# Nanobody design against an actinomycete glutaredoxin domain-containing protein

The target is a glutaredoxin domain-containing protein from Actinomycetes.

Target sequence: MPDLTRTMSHRDDALRVVMWTKPGCAACARTEKLLTRHDVPVLEEDMTAEILQFAADMGFREAPVVLGVRPDGTSTWWAGLDFTRIAEFVGLARKERDHV

Starting nanobody, numbered sequentially rather than by an antibody scheme: DVQLQASGGGSVQAGGSLRLSCVASQNVFLRFGMGWYRQVPGSQRERVALISDDRITLAGSVEGRFTISRDNAKNSIYLQMNNLKPEDSAVYYCRAIGEKFYWGQGTQVTVSS

In silico complex, binder last:
Amino acid sequence: MPDLTRTMSHRDDALRVVMWTKPGCAACARTEKLLTRHDVPVLEEDMTAEILQFAADMGFREAPVVLGVRPDGTSTWWAGLDFTRIAEFVGLARKERDHV
Amino acid sequence: DVQLQASGGGSVQAGGSLRLSCVASQNVFLRFGMGWYRQVPGSQRERVALISDDRITLAGSVEGRFTISRDNAKNSIYLQMNNLKPEDSAVYYCRAIGEKFYWGQGTQVTVSS
């Protein structure tokens, strides 16, 4: 399992995204660029057998496999290039900046 | 850490019903997907049901017979198992799925012919 506590906030409610990726994945590159361009914290990990099995169990058939953690501590999983989820997390990052 | 306690297993005749419960040590349903897996000896654990904030998935073999639900106020998820068959006999495990993955202790379900 990736250890996210080393590279991200210890708070349960910190906005962040974890992406499991594979080589040559255009959807992975596009997702990462859109999120980071808009100041969403992103941690990238290589795809593992455990994540592949979990993705299959969820009905996901595309890369990247993505976990988004919202400021309220809730989370969501998605797979592939998902503009609705990307827009959601970009919007959350704007709200975090405006709150400061 | 998240601790998960599964209960509600037991022995039942084919066609019967059981309800499994899984209680989490803290409010995990805001932060985690949750689910049930099962294992027979000699096999890998297999997904039975998963629930997250925007989806439920069920194994094809239990669709129409099993229902997963959650109660955020009680930090619990449930698996209602109806019309049980001998092939449903297994140890059932509750799982929390987020930045980390957690397993509960198993609860045995035994369905006799």

All structures and mutational effects described here come from computational prediction, not from measurement.

## 1. L50R and F101V

The double mutation L50R and F101V is strongly disfavored by the calculation. In the parent, CDR2 Leu50 rests against the target's helical Asp57 and Met58, while CDR3 Phe101 covers target Met1, Ile51 and Phe54. The candidate has no reliable binding geometry. Burying a charge or shrinking a hydrophobic contact could each be responsible.

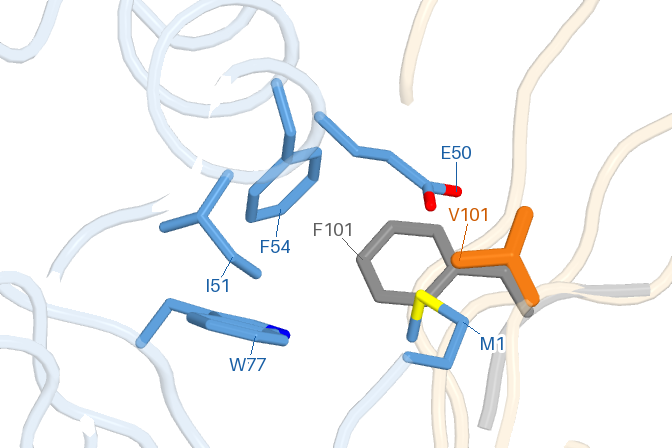
F101V overlaid on the parent's pose near target Met1, Glu50, Ile51, Phe54 and Trp77, with the old side chain gray, the new one orange and target residues blue. In every panel, a dashed line is a polar contact in that particular model; the discussion ignores those that don't recur across predictions.

## 2. R55K

R55K, in CDR2, leaves predicted affinity essentially unchanged, and the parent is retained. Arg55 lies against target Met58; lysine keeps that contact and adds a hydrogen bond to the Met58 backbone. Either long, basic side chain appears to serve here.

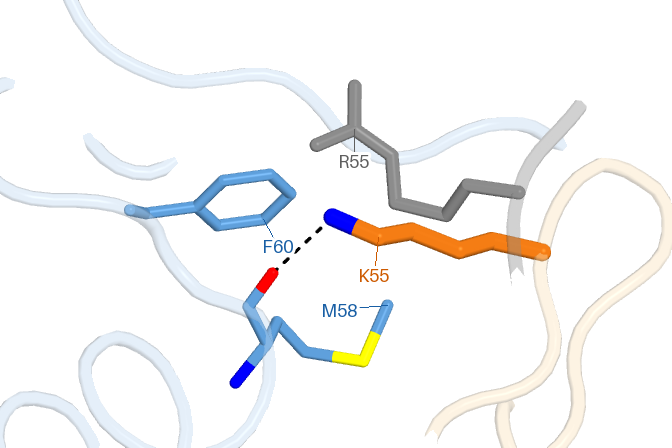
R55K beside target Met58 and Phe60.

## 3. G98I

The CDR3 mutation G98I is inferior by the score and is discarded. Gly98 only grazes the target's strand residues Leu67 and Trp77. Isoleucine might seem a good partner for them, yet the candidate cannot be placed with confidence. The loop may lack room for a branched side chain, or may need glycine's backbone flexibility.

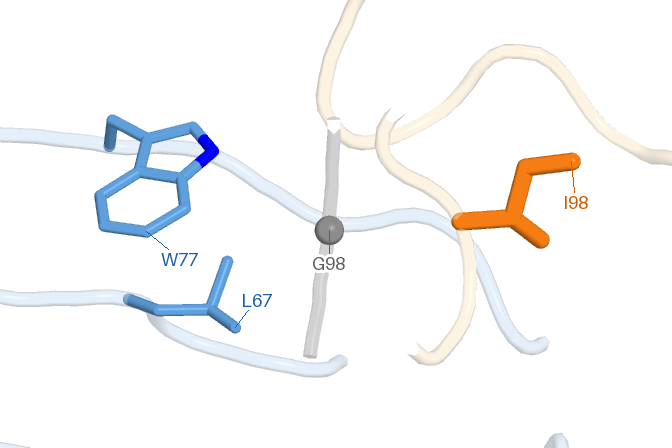
G98I overlaid on the parent's pose near target Leu67 and Trp77.

## 4. R31Y

Predicted affinity decreases with R31Y in CDR1, so the parent stands. Arg31 packs against Asp12 in a target loop and forms a salt bridge with it, whereas the tyrosine candidate has no dependable pose. A large, rigid ring may fit poorly where a flexible chain can adapt.

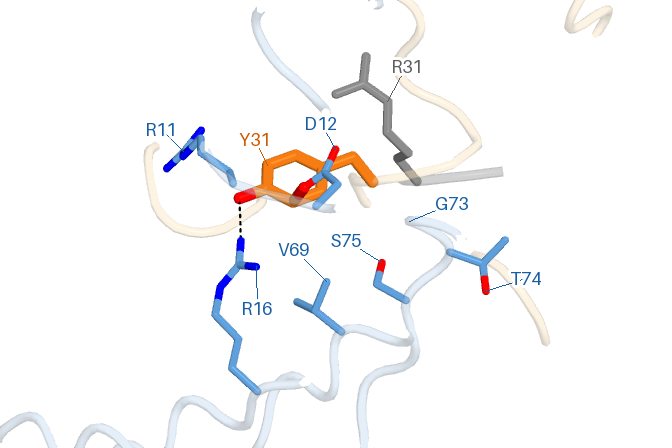
R31Y among target Arg11, Asp12, Arg16, Val69, Gly73, Thr74 and Ser75.

## 5. L30F and R31G

Together, L30F and R31G are computed to be neutral and are not adopted. Leu30 contacts target Thr74 and pairs backbone to backbone with Ser75; in the shifted pose, Phe30 lies on target Gly73 instead. Gly31 gives up the salt bridge to target Asp12, while binder Asp53 gains contact with target Thr74 and a hydrogen bond to the Ser75 backbone. The salt bridge thus seems dispensable when other contacts compensate.

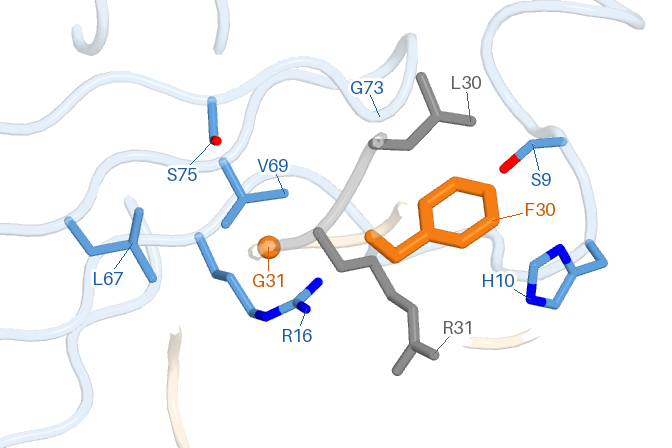
L30F and R31G, with the parent overlaid on the new pose, near target Arg16, Leu67, Val69, Gly73 and Ser75.

## 6. S52T

S52T is favored by the calculation and becomes the parent. In CDR2, Ser52 makes only marginal contact with target Met58, but Thr52 packs against target Trp77. The added methyl group probably supplies a nonpolar contact with the indole ring while preserving the hydroxyl.

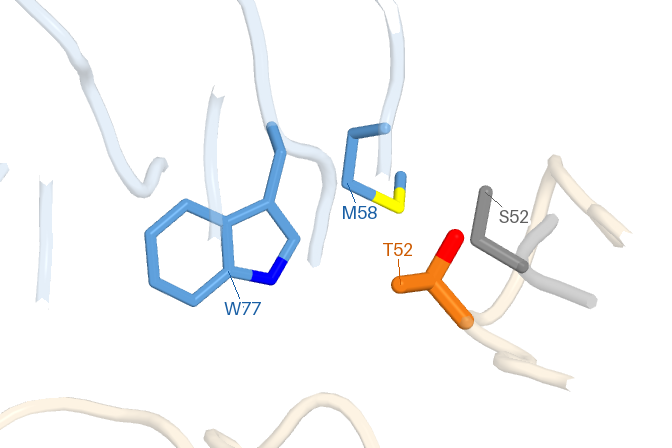
S52T with target Met58 and Trp77.

## 7. G33L and R55Q

Combining G33L with R55Q sharply decreases predicted affinity, and both are dropped. CDR1 Gly33 just reaches target Trp77, while binder Arg55 now packs on target Met58 and Phe60 and hydrogen-bonds to the Met58 backbone. No credible complex emerges for the candidate. Leucine may crowd the tryptophan, although the shorter, uncharged Gln55 could also contribute.

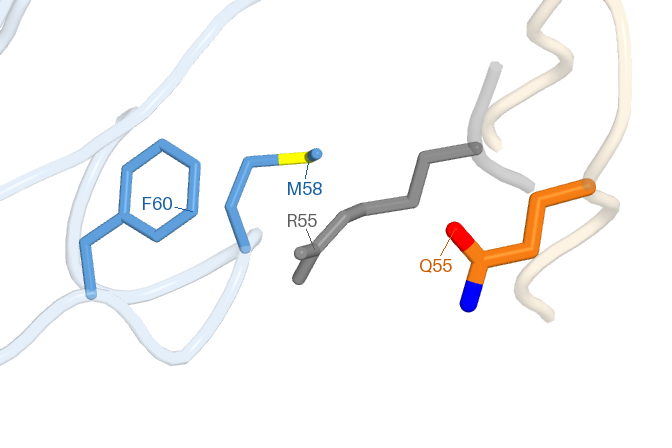
R55Q beside target Met58 and Phe60.

## 8. D54Y

D54Y in CDR2 is computed to be unfavorable and is rejected. Binder Asp54 hydrogen-bonds to target Thr76 and forms a salt bridge with Arg85. Tyrosine exchanges these for packing on target Phe60, and binder Arg31 gains contact with target Gly73. The new packing apparently cannot replace a carboxylate matched to both a hydroxyl and a positive charge.

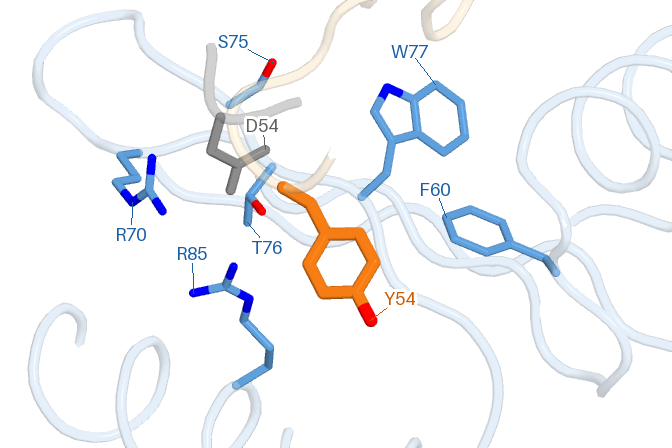
D54Y among target Phe60, Arg70, Ser75, Thr76, Trp77 and Arg85.

## 9. R31H

The R31H candidate is superior by the score and replaces the parent. In the Thr52 background, Arg31 merely skirts target Arg16, Leu67 and Ser75. With histidine the pose shifts: His31 packs on target Asp12 and Val69, and backbone hydrogen bonds link it to Gly73 and Ser75. Binder Glu99 trades contact with target Val18 for Leu67. A smaller, mostly neutral residue may let CDR1 settle more closely against the strands near Arg16.

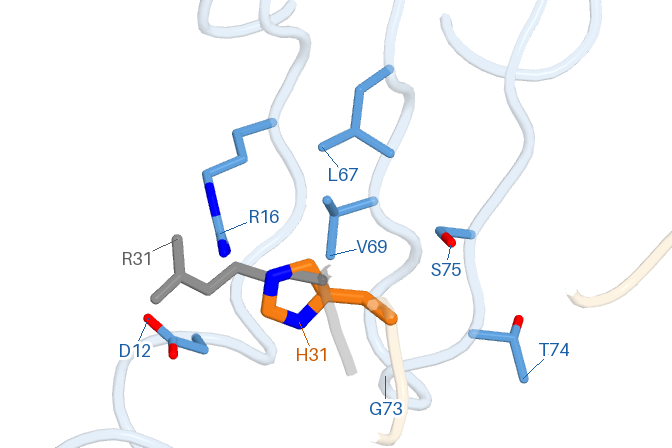
R31H among target Asp12, Arg16, Leu67, Val69, Gly73, Thr74 and Ser75.

## 10. R55K and F101N

Predicted affinity increases with R55K and F101N, and both are carried forward. Lys55 preserves arginine's interactions with target Met58 but loses Phe60. Binder Phe101 contacts target Glu50 and Ile51, whereas Asn101 keeps only Glu50, a plausible partner for an amide.

Elsewhere, binder His31 and Asp53 gain hydrogen bonds to target Arg16 and Ser75, respectively, and binder Ile97 reaches target Ile51. The His31–Gly73, Arg95–Glu50 and Glu99–Leu67 interactions (binder residue first) are lost. The earlier neutrality of R55K points toward F101N as the cause, but that comparison involves a different parent.

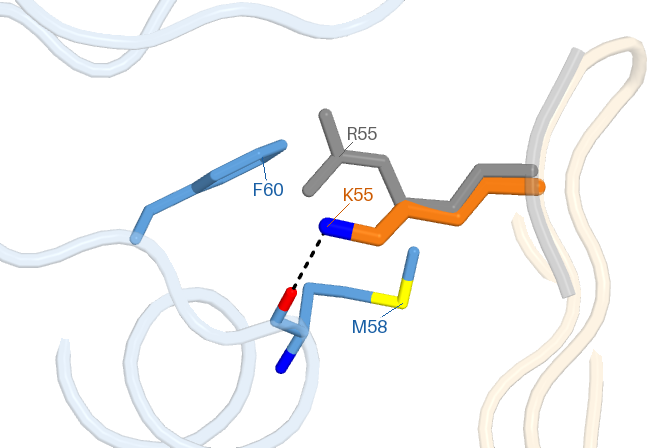
R55K next to target Met58 and Phe60.

## 11. L50R and Y102E

The pair L50R and Y102E is far inferior by the score, leaving the parent in place. Binder Leu50 sits against target Phe54, Asp57 and Met58, while CDR3 Tyr102 has no consistent target contact. The predicted complex becomes unreliable. Since L50R also appears in candidate 1, arginine on this largely hydrophobic patch is the likelier cause, though it is never tested alone.

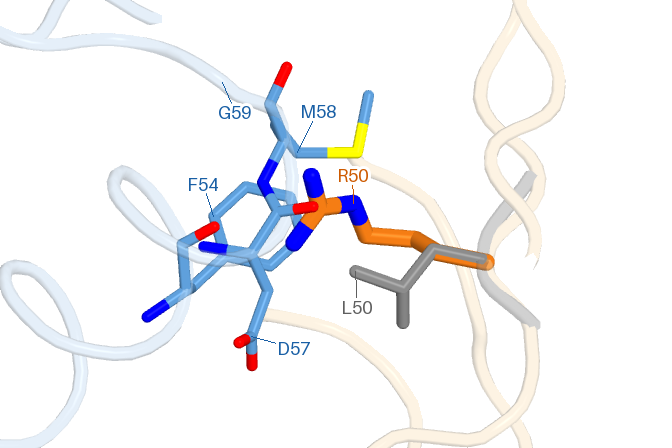
L50R overlaid on the parent's pose near target Phe54, Asp57, Met58 and Gly59.

## 12. G33Y and L50I

G33Y with L50I is computed to be highly unfavorable and is set aside. The parent's Gly33 lightly contacts target Trp77, and its Leu50 covers the neighboring helix; the candidate's placement is too uncertain to assign contacts. Isoleucine preserves hydrophobicity, which casts suspicion on the bulky Tyr33, but altered branching at position 50 may also matter.

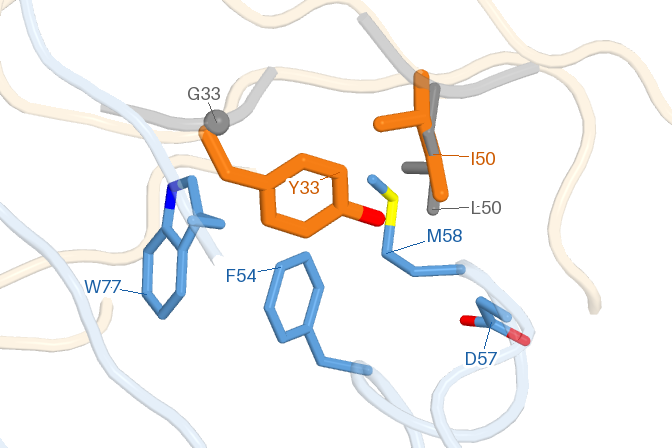
L50I and G33Y with target Phe54, Asp57, Met58 and Trp77.

## 13. G33E and D54N

The calculation strongly disfavors G33E with D54N, and neither is kept. No well-defined pose is obtained. Glutamate would bring bulk and charge into the space beside target Trp77, while asparagine would remove the charge that pairs binder Asp54, anchored on target Thr76, with Arg85. Either could explain the loss.

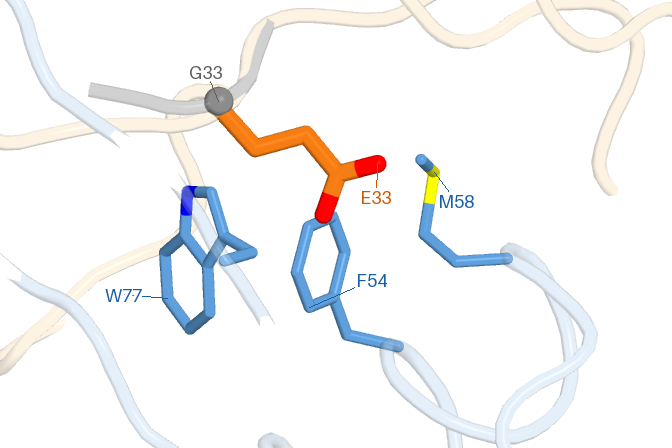
G33E overlaid on the parent's pose near target Phe54, Met58 and Trp77.

## 14. L30R and T57N

L30R and T57N together increase predicted affinity, giving a new parent. Leu30 packs on target Gly73, whereas Arg30 only brushes target Asp72 through Ser75. In CDR2, Asn57 contacts target Met58 just as Thr57 does. Binder His31 gains packing on target Leu67 but loses its backbone bond to Ser75, and binder Arg95 gains a hydrogen bond to target Gln53. These exchanges do not clearly explain the improvement or assign it to either mutation.

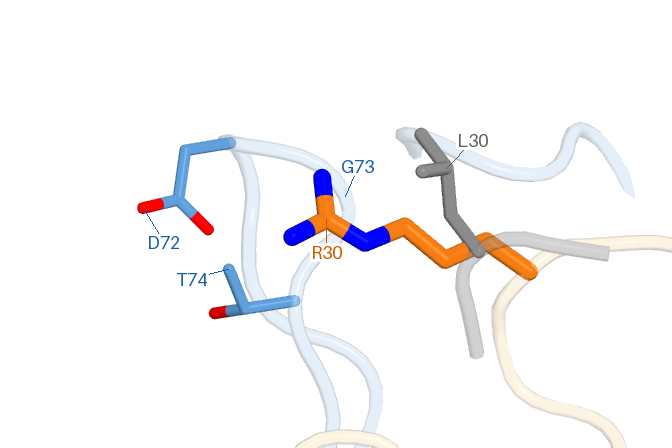
L30R near target Asp72, Gly73 and Thr74.

## 15. D53E and N101T

A candidate bearing D53E and N101T is disfavored by the calculation and is not retained. In CDR2, Glu53 keeps aspartate's contact with target Thr74 and its bond to the Ser75 backbone, but no longer packs on Ser75. Thr101 scarcely reaches target Glu50, against which Asn101 rests. Binder Arg30 gains target Gly73, while binder Tyr37 loses packing on target Asp57 and Arg95 loses its bond to Gln53. Both mutations seem to loosen the local fit.

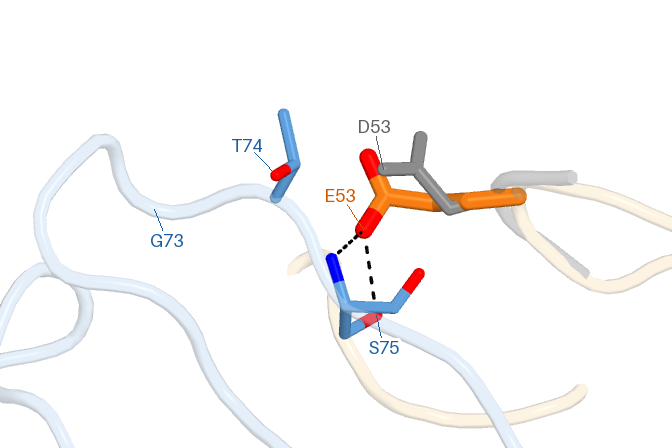
D53E beside target Gly73, Thr74 and Ser75.

## 16. G33A and D54R

Predicted affinity decreases greatly with G33A and D54R, so the parent is unchanged. Ala33 packs on target Phe54 and Trp77, which glycine only approaches. Binder Arg54 loses aspartate's hold on target Thr76 and sits close to the like-charged Arg85. The pose shifts, adding contacts for binder Arg30 and Arg47 while removing some for His31, Tyr37 and Asp53. Charge repulsion is a plausible cause, although even alanine at position 33 may displace the binder.

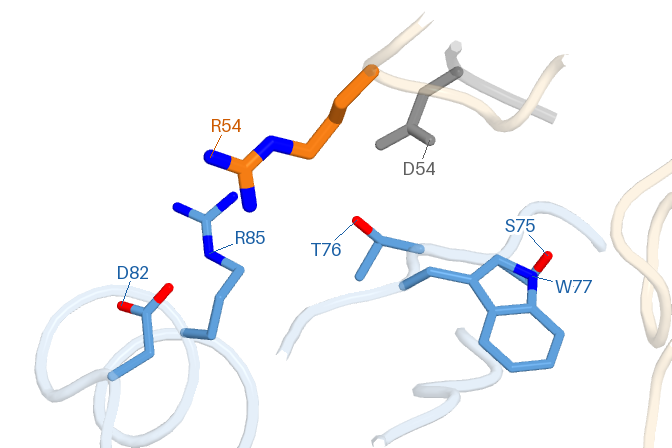
D54R among target Ser75, Thr76, Trp77, Asp82 and Arg85.

## 17. H31A and F32T

The CDR1 mutations H31A and F32T are computed to be favorable and are adopted. His31 hydrogen-bonds to target Arg16 and packs on Leu67 and Val69, all of which Ala31 only grazes. Thr32 lightly touches target Ser75 and Trp77, whereas Phe32 has no stable contact.

Binder Arg30 gains packing on target Gly73 and a backbone hydrogen bond to Ser75, and framework Arg47 forms a salt bridge with target Asp57. Binder Tyr37 loses its interactions with that aspartate, and binder Asn57 leaves target Met58. The smaller side chains may let the loop seat better, but their separate effects are unresolved.

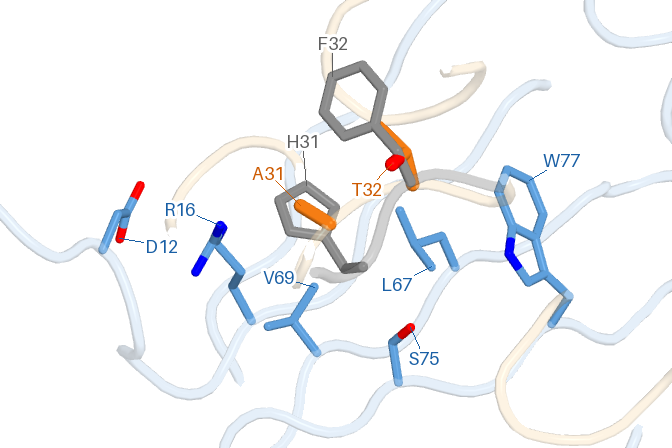
H31A and F32T near target Asp12, Arg16, Leu67, Val69, Ser75 and Trp77.

## The final design and the target's preferences

Candidate 17 is the best design overall. It carries L30R, R31A, F32T, S52T, R55K, T57N and F101N, is far superior to the starting nanobody by the score, and has a confidently predicted interface.

Final sequence: DVQLQASGGGSVQAGGSLRLSCVASQNVFRATGMGWYRQVPGSQRERVALITDDKINLAGSVEGRFTISRDNAKNSIYLQMNNLKPEDSAVYYCRAIGEKNYWGQGTQVTVSS

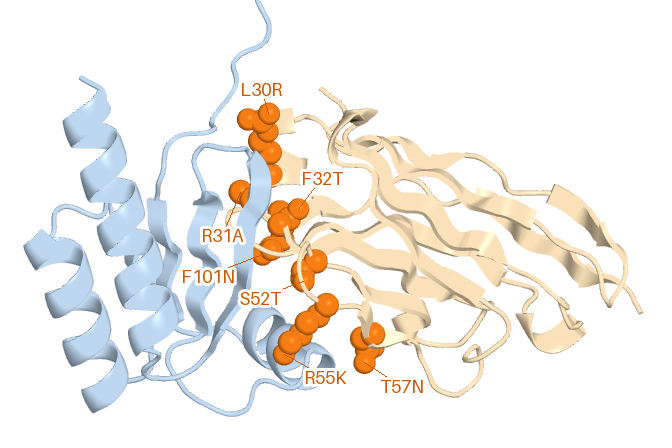
The final complex, with the target pale blue, the binder pale orange and side chains that differ from the start as orange spheres.

The predictions favor a compact, largely nonpolar center. Binder Leu50 and Ile97 cover target Phe54, with Leu50 also on Met58, and binder Thr52 meets target Trp77. Along the target's strands, the best design has small residues at binder positions 31 and 32, while binder Arg30 and Asp53 form hydrogen bonds with target Ser75.

Around this center, the predictions favor complementary charge. Binder Asp54 is the best-supported example, engaging target Thr76 and Arg85. Binder Arg30, Arg47, Arg95 and Glu99 pair with target Asp13, Asp57, Glu50 and Arg16, respectively, although most of these pairings are not tested individually. A long basic residue suits binder position 55 beside target Met58, and asparagines at binder positions 57 and 101 hydrogen-bond to the target's Asp57 backbone and to Glu50.

The calculations argue against tyrosine at binder position 31, isoleucine at 98 and loss of the carboxylate at 54. Every candidate that replaces Gly33 or Leu50 is also strongly disfavored, though always with a second mutation present, so keeping both is the cautious choice.